# Reshaping an antibody interface with alpha-toxin Cn12

On alpha-toxin Cn12, from the scorpion Centruroides noxius, this antibody Fv covers a helix rich in charged side chains and the loops beside it. Every structure here is predicted, and every change in binding is a computational model's judgment of that structure, not a measurement.

Toxin: RDGYPLASNGCKFGCSGLGENNPTCNHVCEKKAGSDYGYCYAWTCYCEHVAEGTVLWGDSGTGPCRS

Starting Fv: VH: QVQLVQSGAEVKKPGASVKVSCKASGYTKDNRVIEWVRQAPRQGLEWMGEINPKSGETRLNQKFKDRVTMTRDTSTSTVYMELSSLRSEDTAVYYCAREGPHGYYSYWGQGTLVTVSS VL: DIVMTQTPLSLSVTPGQPASISCRSSQSLNFYDVPYFFYWYLHKPGQPPQLLIYEVTNKVSGVPDRFSGSGSGTDFTLKISRVEAEDVGVYYCMQSNIDPSTFGGGTKVEIK

Modelled complex:
Amino acid sequence: RDGYPLASNGCKFGCSGLGENNPTCNHVCEKKAGSDYGYCYAWTCYCEHVAEGTVLWGDSGTGPCRS
Amino acid sequence: QVQLVQSGAEVKKPGASVKVSCKASGYTKDNRVIEWVRQAPRQGLEWMGEINPKSGETRLNQKFKDRVTMTRDTSTSTVYMELSSLRSEDTAVYYCAREGPHGYYSYWGQGTLVTVSS
Amino acid sequence: DIVMTQTPLSLSVTPGQPASISCRSSQSLNFYDVPYFFYWYLHKPGQPPQLLIYEVTNKVSGVPDRFSGSGSGTDFTLKISRVEAEDVGVYYCMQSNIDPSTFGGGTKVEIK
């Protein structure tokens, strides 16, 4: 699966900068999604090859972002 | 379900090298990294670096980068941490740990005592 | 490197009494406004470290309700509302916001 990982507060991880191999989003995607690749899309981190069981934005049962 | 089994204790002299192995057993299908953490006697925990066992890519603590090498053998599901030019300060228990959800270390090896003495 | 400073270095607690452990980082751990990469571990004698809390406040499954975490920026706190004998060990805060990941120096909790 590919998508936006969520923090425990239901929020997506913010980012800035464009282009492939975004270091900030690679860090987020490794730590929060078990992913080997991430990039900044729509000012939030998008991850590819997300580990099984990771909750992504749009999955059912995810509450609204509480920040 | 995932178990990490480390190689046995070692005694080394200053200037030698040590290579600690960490074999994953049990079920795993993801790209999660293996972290290496050590603890010297009566001291706290210290992160040494990590390796992605699928890609072989590493991120190393700058403190150790000239002395530490991390490698993997995909056929045996084993990663290795080699520390060279050993000093007495390197006497520690060395742990491997598998990164889990949210970036915390979910599964830990049993630890490997490395003693450096003259 | 981000220095994580824990206080106190040790606690001797009468069973059933509260304990509070402070962790201060040398720079803000907020990712934007939220400290997503902050953790508390417990290291019991003869065992590997175990995670208690991730993302400052979230208890791992099986961690008793008497544990709670709070904080943001540079100041973080772990509280145990009523210490029990099984809570003995060394508690570590840890950040992985910026490489290298760093741990606090530890706080030893023991029963009086």

Numbering is sequential along each chain. Antibody residues carry VH or VL, and all others belong to the toxin. Each variant is built on and compared with the reference, the best design so far.

## The helix and its flanking loops

The first variant combines VH p.Ser55Asn, VH p.Glu99Tyr and VL p.Asn97Gly. VH Ser55 has no stable contact, VL Asn97 grazes His27, and VH Glu99 forms a salt bridge with Lys31 while lying against the like-charged Glu30.

The combination is expected to enhance affinity and becomes the reference. VH Tyr99 rests against Lys31, and the VL Gly97 backbone hydrogen-bonds to His27. Relief of charge repulsion may outweigh the lost bridge, though no single swap can be credited.

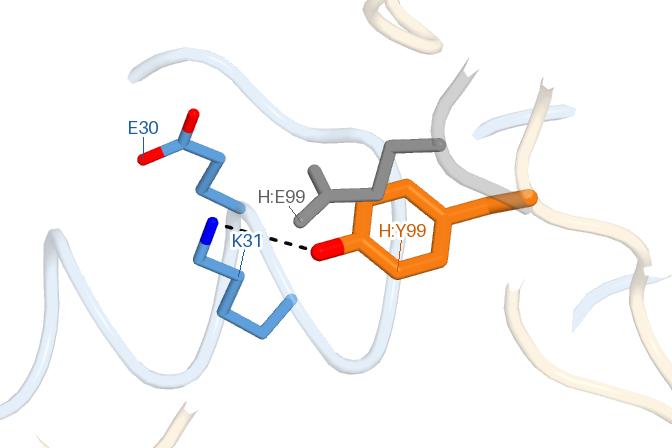
VH p.Glu99Tyr, with the old side chain gray, the new one orange and toxin Glu30 and Lys31 blue. In every panel, a dashed line is a polar contact in that particular model; the text goes by what most predictions agree on, which may be fewer bonds.

VH p.Tyr104Arg replaces a CDR-H3 ring that only brushes Lys31. Predicted affinity is about the same, so the reference stays. The arginine merely skims Val55, suggesting that neither side chain contributes much.

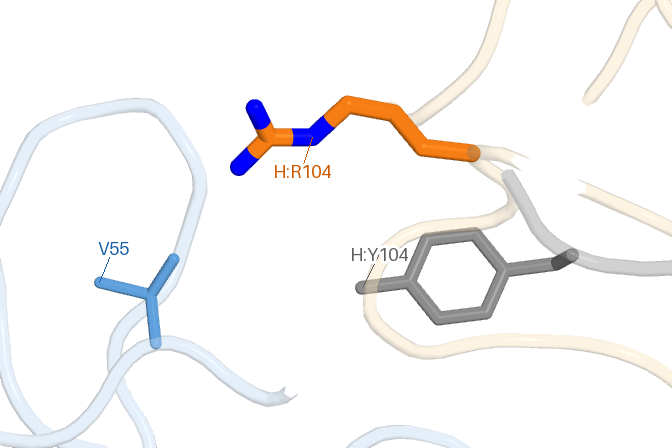
VH p.Tyr104Arg near Val55, with the old binder overlaid on the new pose.

In CDR-L1, VL p.Phe31Tyr adds a hydroxyl to a ring nestled against Phe13, Thr24 and Val28. This swap is expected to enhance affinity and is carried forward. The tyrosine keeps that packing, extends it to Gly14 and hydrogen-bonds to the Gly14 backbone. It probably helps by adding a polar anchor while still covering the nonpolar patch.

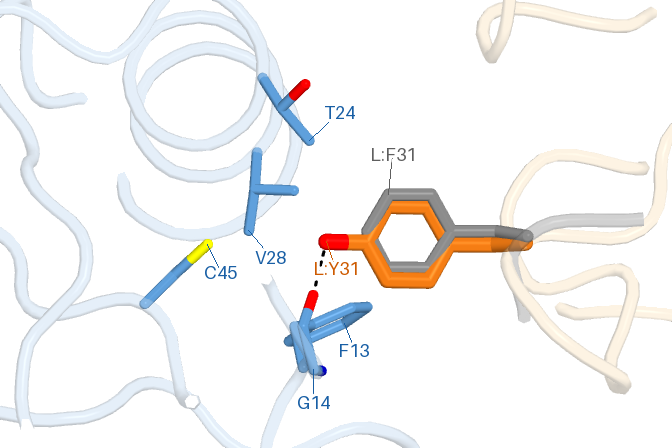
VL p.Phe31Tyr among Phe13, Gly14, Thr24, Val28 and Cys45.

VH p.His102Asn changes a CDR-H3 residue with no lasting toxin contact. Affinity is expected to hold level, and the swap is set aside. The asparagine finds no partner either, which may explain the tolerance.

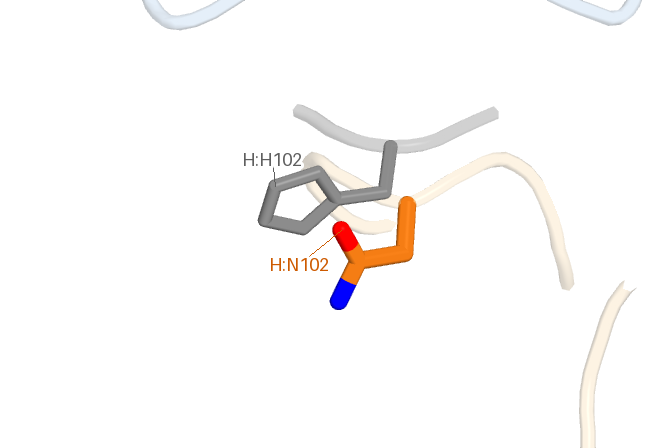
VH p.His102Asn, with no toxin residue near enough to draw.

VH p.Lys29Ser, VL p.Tyr31Asp and VL p.Lys59Arg come together. Neither lysine engages the toxin, whereas VL Tyr31 touches Phe13, Gly14, Thr24 and Val28. The variant is expected to reduce affinity and is dropped. None of the new residues makes a stable contact. The likeliest cost is the aspartate, short and charged beside a largely nonpolar patch, but its effect is not isolated.

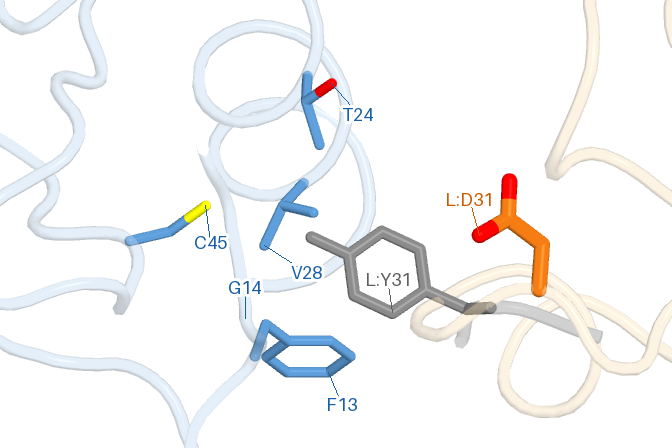
VL p.Tyr31Asp with Phe13, Gly14, Thr24, Val28 and Cys45.

Another variant joins VH p.Lys29Ser with VL p.Pro35Gln and VL p.Ser96Asp. Of the old residues, only VL Ser96 holds the toxin, through its own backbone's hydrogen bond to His27. Expected affinity hardly moves, and the reference stands. VL Asp96 keeps that bond and leans on Lys31 without forming a salt bridge, while VL Tyr36 lets go of Asn9. Gains and losses may cancel.

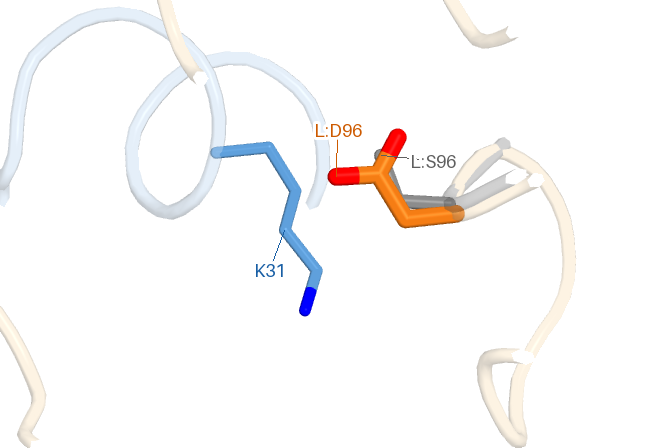
VL p.Ser96Asp beside Lys31.

VH p.Pro101Val replaces a CDR-H3 proline lying against Gly53. The swap is expected to reduce affinity, so proline stays. Valine scarcely reaches Gly53, and VL Glu55 loses its packing against Ala7 and Ser8. Because the Gly53 contact also disappears with VH p.Tyr104Arg at no evident cost, proline may matter more for restraining the loop's shape.

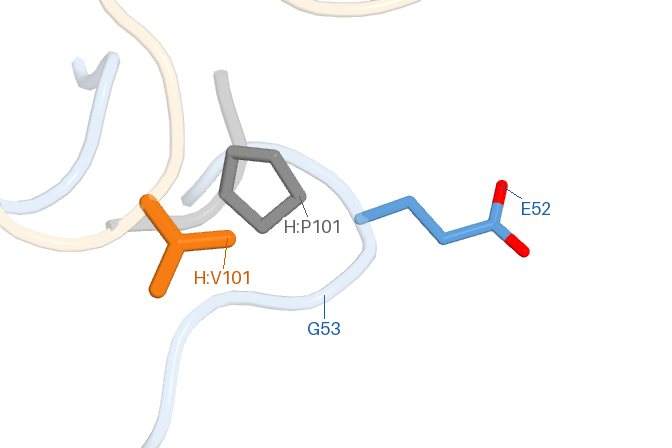
VH p.Pro101Val near Glu52 and Gly53.

## The toxin's N-terminal loops and paired lysines

VH p.Asp30Thr, VL p.Tyr36Thr and VL p.Gly97Leu are tried together. VH Asp30 grazes Ala51 and Glu52, and the VL Gly97 backbone bonds to His27. VL Tyr36 covers Ala7, Asn9 and Phe13, hydrogen-bonding to Asn9 and, through its backbone, to Lys32.

Reduced affinity is expected, and the reference is kept. Both backbone bonds survive, but VL Thr36 packs against Phe13 alone and VH Thr30 has no stable partner. Losing the aromatic ring's reach is a plausible cause.

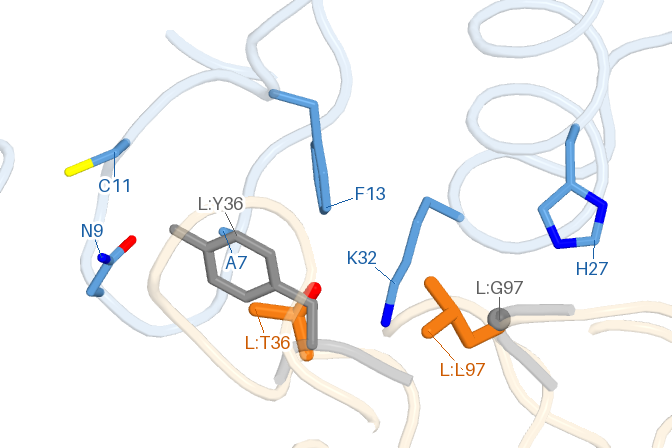
VL p.Tyr36Thr and VL p.Gly97Leu with Ala7, Asn9, Phe13, His27 and Lys32.

The next variant carries VH p.Val33Met, VL p.Tyr32Val and VL p.Glu55Met. VH Val33 brushes Glu30, and VL Tyr32 lies on Gly14 and Cys15. VL Glu55 packs against Ala7 and Ser8, hydrogen-bonds to Ser8 and forms a salt bridge with Lys32.

These swaps are expected to reduce affinity sharply and are discarded. The model cannot place the antibody reliably, so new contacts cannot be read. Methionine's inability to replace glutamate's charge pairing may contribute.

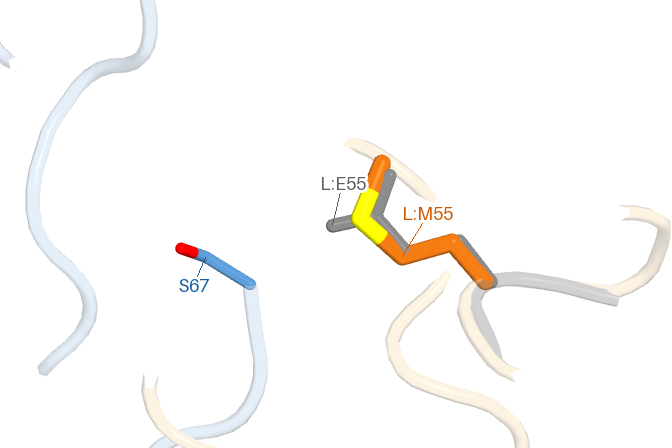
VL p.Glu55Met with Ser67, the old binder overlaid on the new pose.

On its own, VL p.Tyr32Asn removes the ring covering Gly14 and Cys15. A large reduction in affinity is expected, and tyrosine is retained. The asparagine hydrogen-bonds to the Gly14 backbone but loses the packing. Glycine leaves the main chain exposed, and a broad ring probably fits that surface better than a small amide.

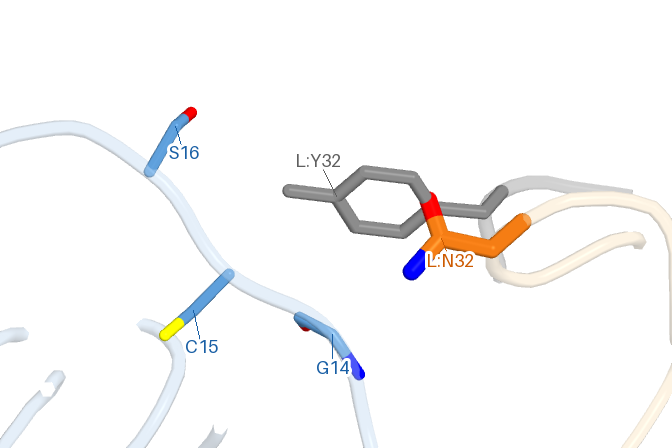
VL p.Tyr32Asn beside Gly14, Cys15 and Ser16.

VH p.Glu50His, VL p.Glu55Thr and VL p.Ser101Glu redistribute charge around the helix. VH Glu50 sits near Glu30 and pairs with Lys31, VL Glu55 holds Ala7, Ser8 and Lys32, and VL Ser101 skims Lys31.

The set is expected to reduce affinity greatly and is not kept. No dependable pose emerges. Removing an acidic partner from each lysine may be responsible, though the contacts cannot confirm it.

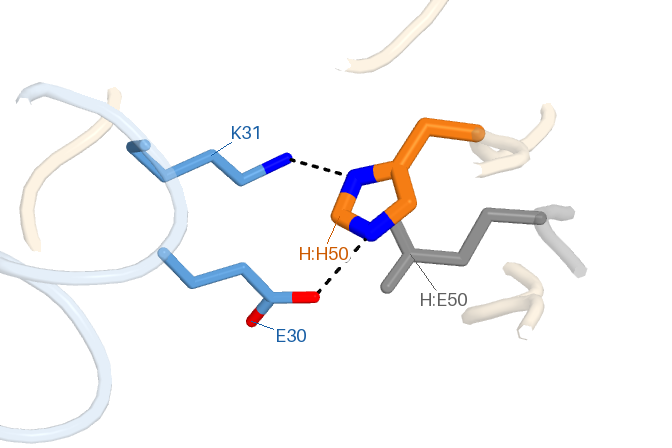
VH p.Glu50His with Glu30 and Lys31.

VH p.His102Asn and VL p.Ser96Asp return alongside VL p.Pro100Ser. VH His102 and VL Pro100 lack stable contacts, while the VL Ser96 backbone bonds to His27.

Together they are expected to enhance affinity, giving a new reference. VL Asp96 keeps the His27 bond and now both packs against Lys31 and forms a salt bridge with it. VH Asn102 grazes Lys32, VL Ser100 stays free, and nearby VL Ile98 settles against Thr24 and His27. Neither returning swap brought a gain earlier, so removing the proline may let CDR-L3 seat differently, but that swap is never tested alone.

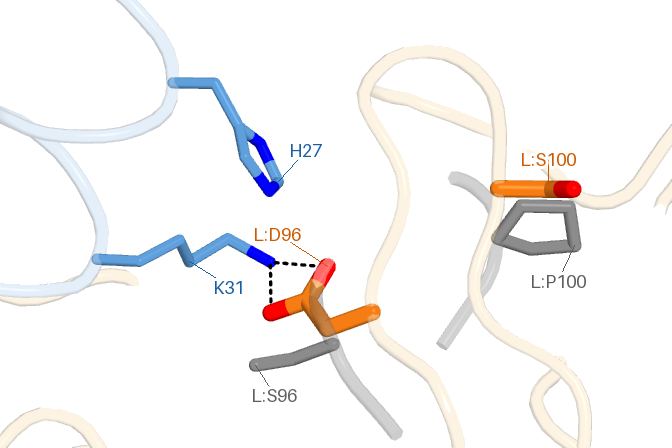
VL p.Ser96Asp and VL p.Pro100Ser with His27 and Lys31.

## The CDR-H1 edge and the VL contact surface

VH p.Asn31Arg, VH p.Val33His and VL p.Tyr36Phe span both chains. VH Asn31 touches Ser35 and Asp36, and VH Val33 touches Glu30 and Lys31. VL Tyr36 lies on Ala7 and Phe13 and bonds to Asn9 and Lys32.

The variant is expected to reduce affinity, though with some doubt, and is left behind. VH Arg31 turns to His49, VH His33 retains only Glu30, and VL Phe36 packs against Asn9 without hydrogen-bonding to it. Any of these shifts could carry a cost.

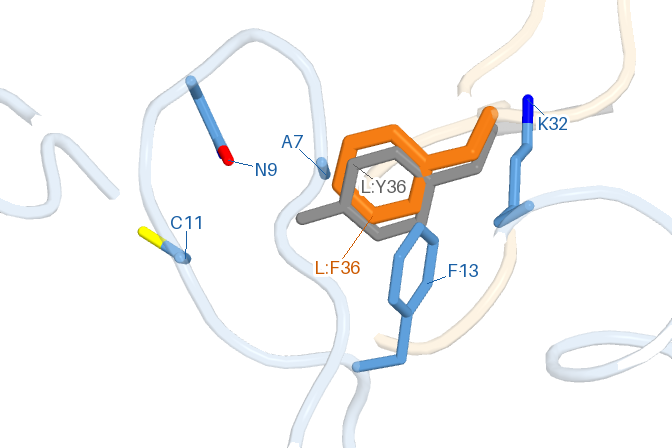
VL p.Tyr36Phe among Ala7, Asn9, Cys11, Phe13 and Lys32.

Next come VH p.Asp30Trp, VL p.Phe37Ser and VL p.Ser101Ala. VH Asp30 touches Ala51, VL Ser101 now has no stable partner, and VL Phe37 spreads across His27, Val28, Lys31 and Lys32.

A steep reduction in affinity is predicted, leaving the reference in place. VL Ser37 offers only a hydrogen bond to Lys32, the other new residues make no lasting contact, and VL Glu55 loses its salt bridge. Stripping the ring from the helix is the most likely cause.

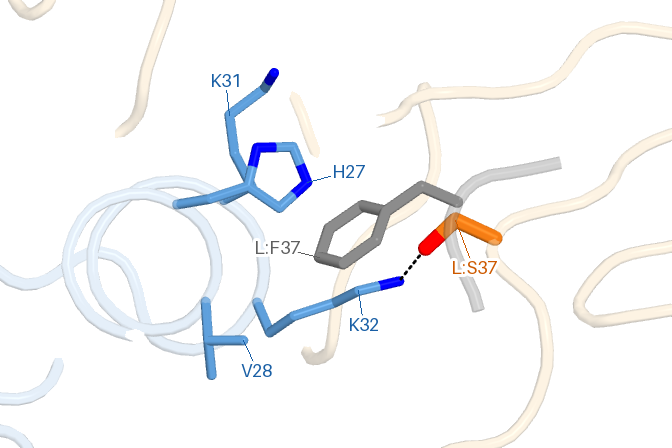
VL p.Phe37Ser facing His27, Val28, Lys31 and Lys32.

VL p.Tyr31Ser, VL p.Tyr32Gln and VL p.Ile98Thr introduce smaller polar residues. VL Tyr31 contacts Phe13, Gly14, Thr24 and Val28, VL Tyr32 follows Gly14 through Ser16, and VL Ile98 covers Pro23, Thr24 and His27.

This trio is expected to reduce affinity and is dropped. VL Gln32 preserves the tyrosine's packing and its bonds to the toxin backbone, but VL Ser31 disengages and VL Thr98 keeps only His27. The combined loss of packing around Thr24 may explain the result.

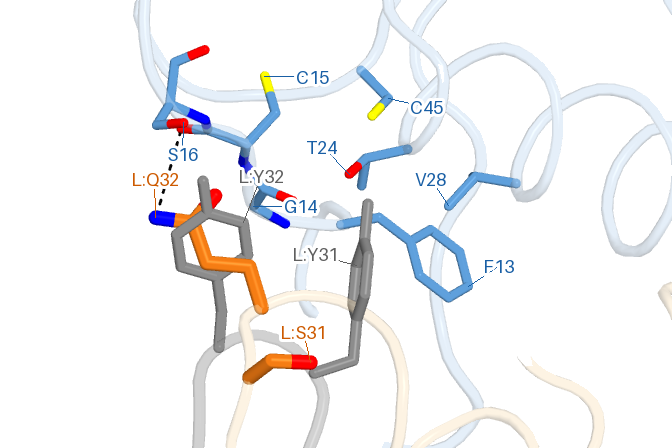
VL p.Tyr31Ser and VL p.Tyr32Gln with Phe13 through Ser16, Thr24 and Val28.

VL p.Tyr36Phe, VL p.Glu55Leu and VL p.Asp96Leu remove polar groups. VL Tyr36 hydrogen-bonds to Asn9, VL Glu55 engages Ser8 and Lys32, and VL Asp96 pairs with Lys31. The swaps are expected to reduce affinity severely, and none is kept. The resulting pose is too uncertain to interpret, but leucines cannot form salt bridges, so the lysines plausibly lose important partners.

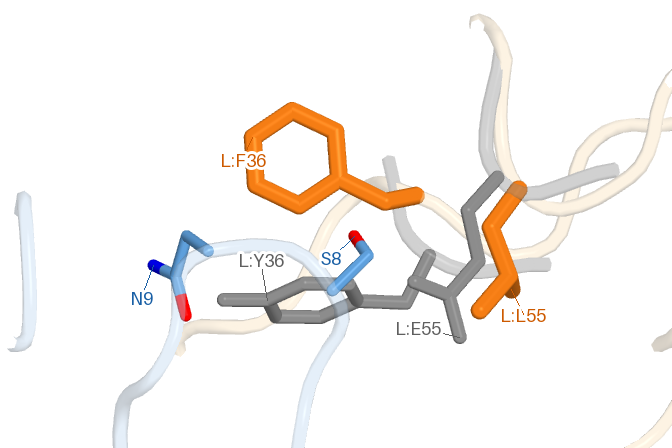
VL p.Glu55Leu and VL p.Tyr36Phe near Ser8 and Asn9, with the old binder overlaid on the new pose.

VH p.Tyr27Ala, VH p.Asp30Phe and VL p.Ile98Asn alter residues touching, respectively, Glu52, Ala51 and the helix at Pro23, Thr24 and His27. Affinity is expected to stay about level, and the reference remains. Both VH positions lose contact, while VL Asn98 stays on His27 and hydrogen-bonds to Thr24. That bond and a new salt bridge from VH Lys54 to Asp36 may compensate.

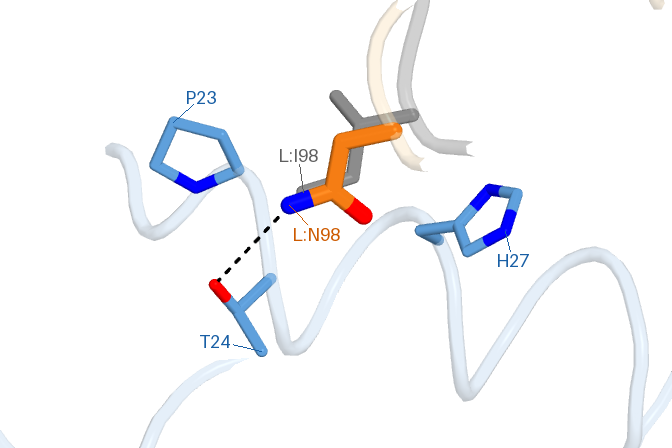
VL p.Ile98Asn beside Pro23, Thr24 and His27.

VH p.Asn31Thr and VH p.Val33Leu accompany VL p.Tyr31Thr. VH Asn31 meets Ser35 and Asp36, VH Val33 meets Glu30 and Lys31, and VL Tyr31 occupies the Phe13 patch.

Little change in affinity is expected, so the variant is not adopted. VL Thr31 only brushes Gly14 and Thr24, while VH Thr31 bonds to the Gly34 backbone and VH Leu33 rests on Lys31. New CDR-H3 backbone bonds to Lys31 and Lys32 may help offset the missing ring.

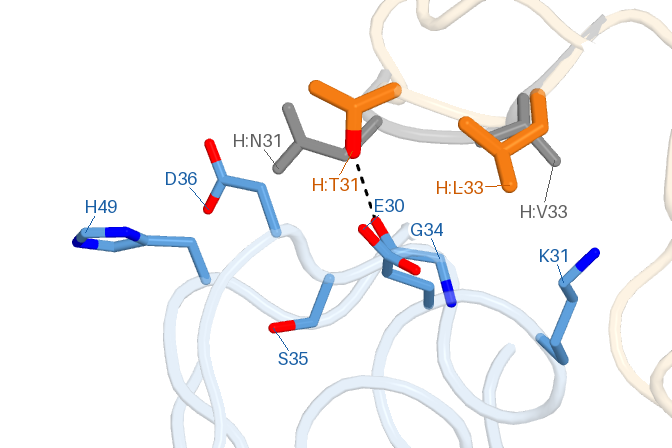
VH p.Asn31Thr and VH p.Val33Leu with Glu30, Lys31, Gly34 through Asp36 and His49.

## The whole interface

The best design carries VH p.Ser55Asn, VH p.Glu99Tyr, VH p.His102Asn, VL p.Phe31Tyr, VL p.Ser96Asp, VL p.Asn97Gly and VL p.Pro100Ser. Together these are expected to enhance affinity greatly over the start, with moderate confidence in the modelled interface.

Final Fv: VH: QVQLVQSGAEVKKPGASVKVSCKASGYTKDNRVIEWVRQAPRQGLEWMGEINPKNGETRLNQKFKDRVTMTRDTSTSTVYMELSSLRSEDTAVYYCARYGPNGYYSYWGQGTLVTVSS VL: DIVMTQTPLSLSVTPGQPASISCRSSQSLNYYDVPYFFYWYLHKPGQPPQLLIYEVTNKVSGVPDRFSGSGSGTDFTLKISRVEAEDVGVYYCMQDGIDSSTFGGGTKVEIK

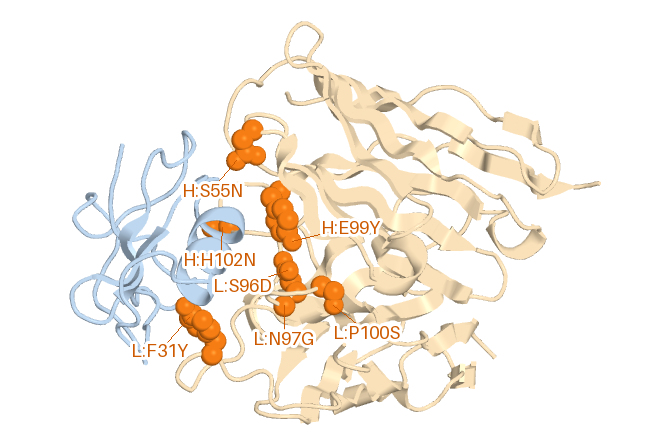
The final complex, with the toxin pale blue, the antibody pale orange and side chains that differ from the start as orange spheres.

The predictions favor an aromatic CDR-L1: VL Tyr31 on the Phe13 patch, VL Tyr32 over Gly14 and Cys15, VL Tyr36 beside Asn9 and VL Phe37 across the helix. Single swaps support the first two, although one combination tolerates losing VL Tyr31. Evidence for the others comes from grouped swaps.

They also favor acidic partners for the helix lysines: VL Glu55 for Lys32, and VH Glu35, VH Glu50 and VL Asp96 for Lys31. Placement seems to matter, since the preferred design has a neutral ring, VH Tyr99, where an acid once crowded Glu30. VH Pro101 is preferred over valine, while the CDR-H1 edge appears more forgiving. On these predictions, avoid trading the CDR-L1 rings for small polar side chains, and avoid neutralizing VL Glu55, a change shared by every variant that loses a reliable pose.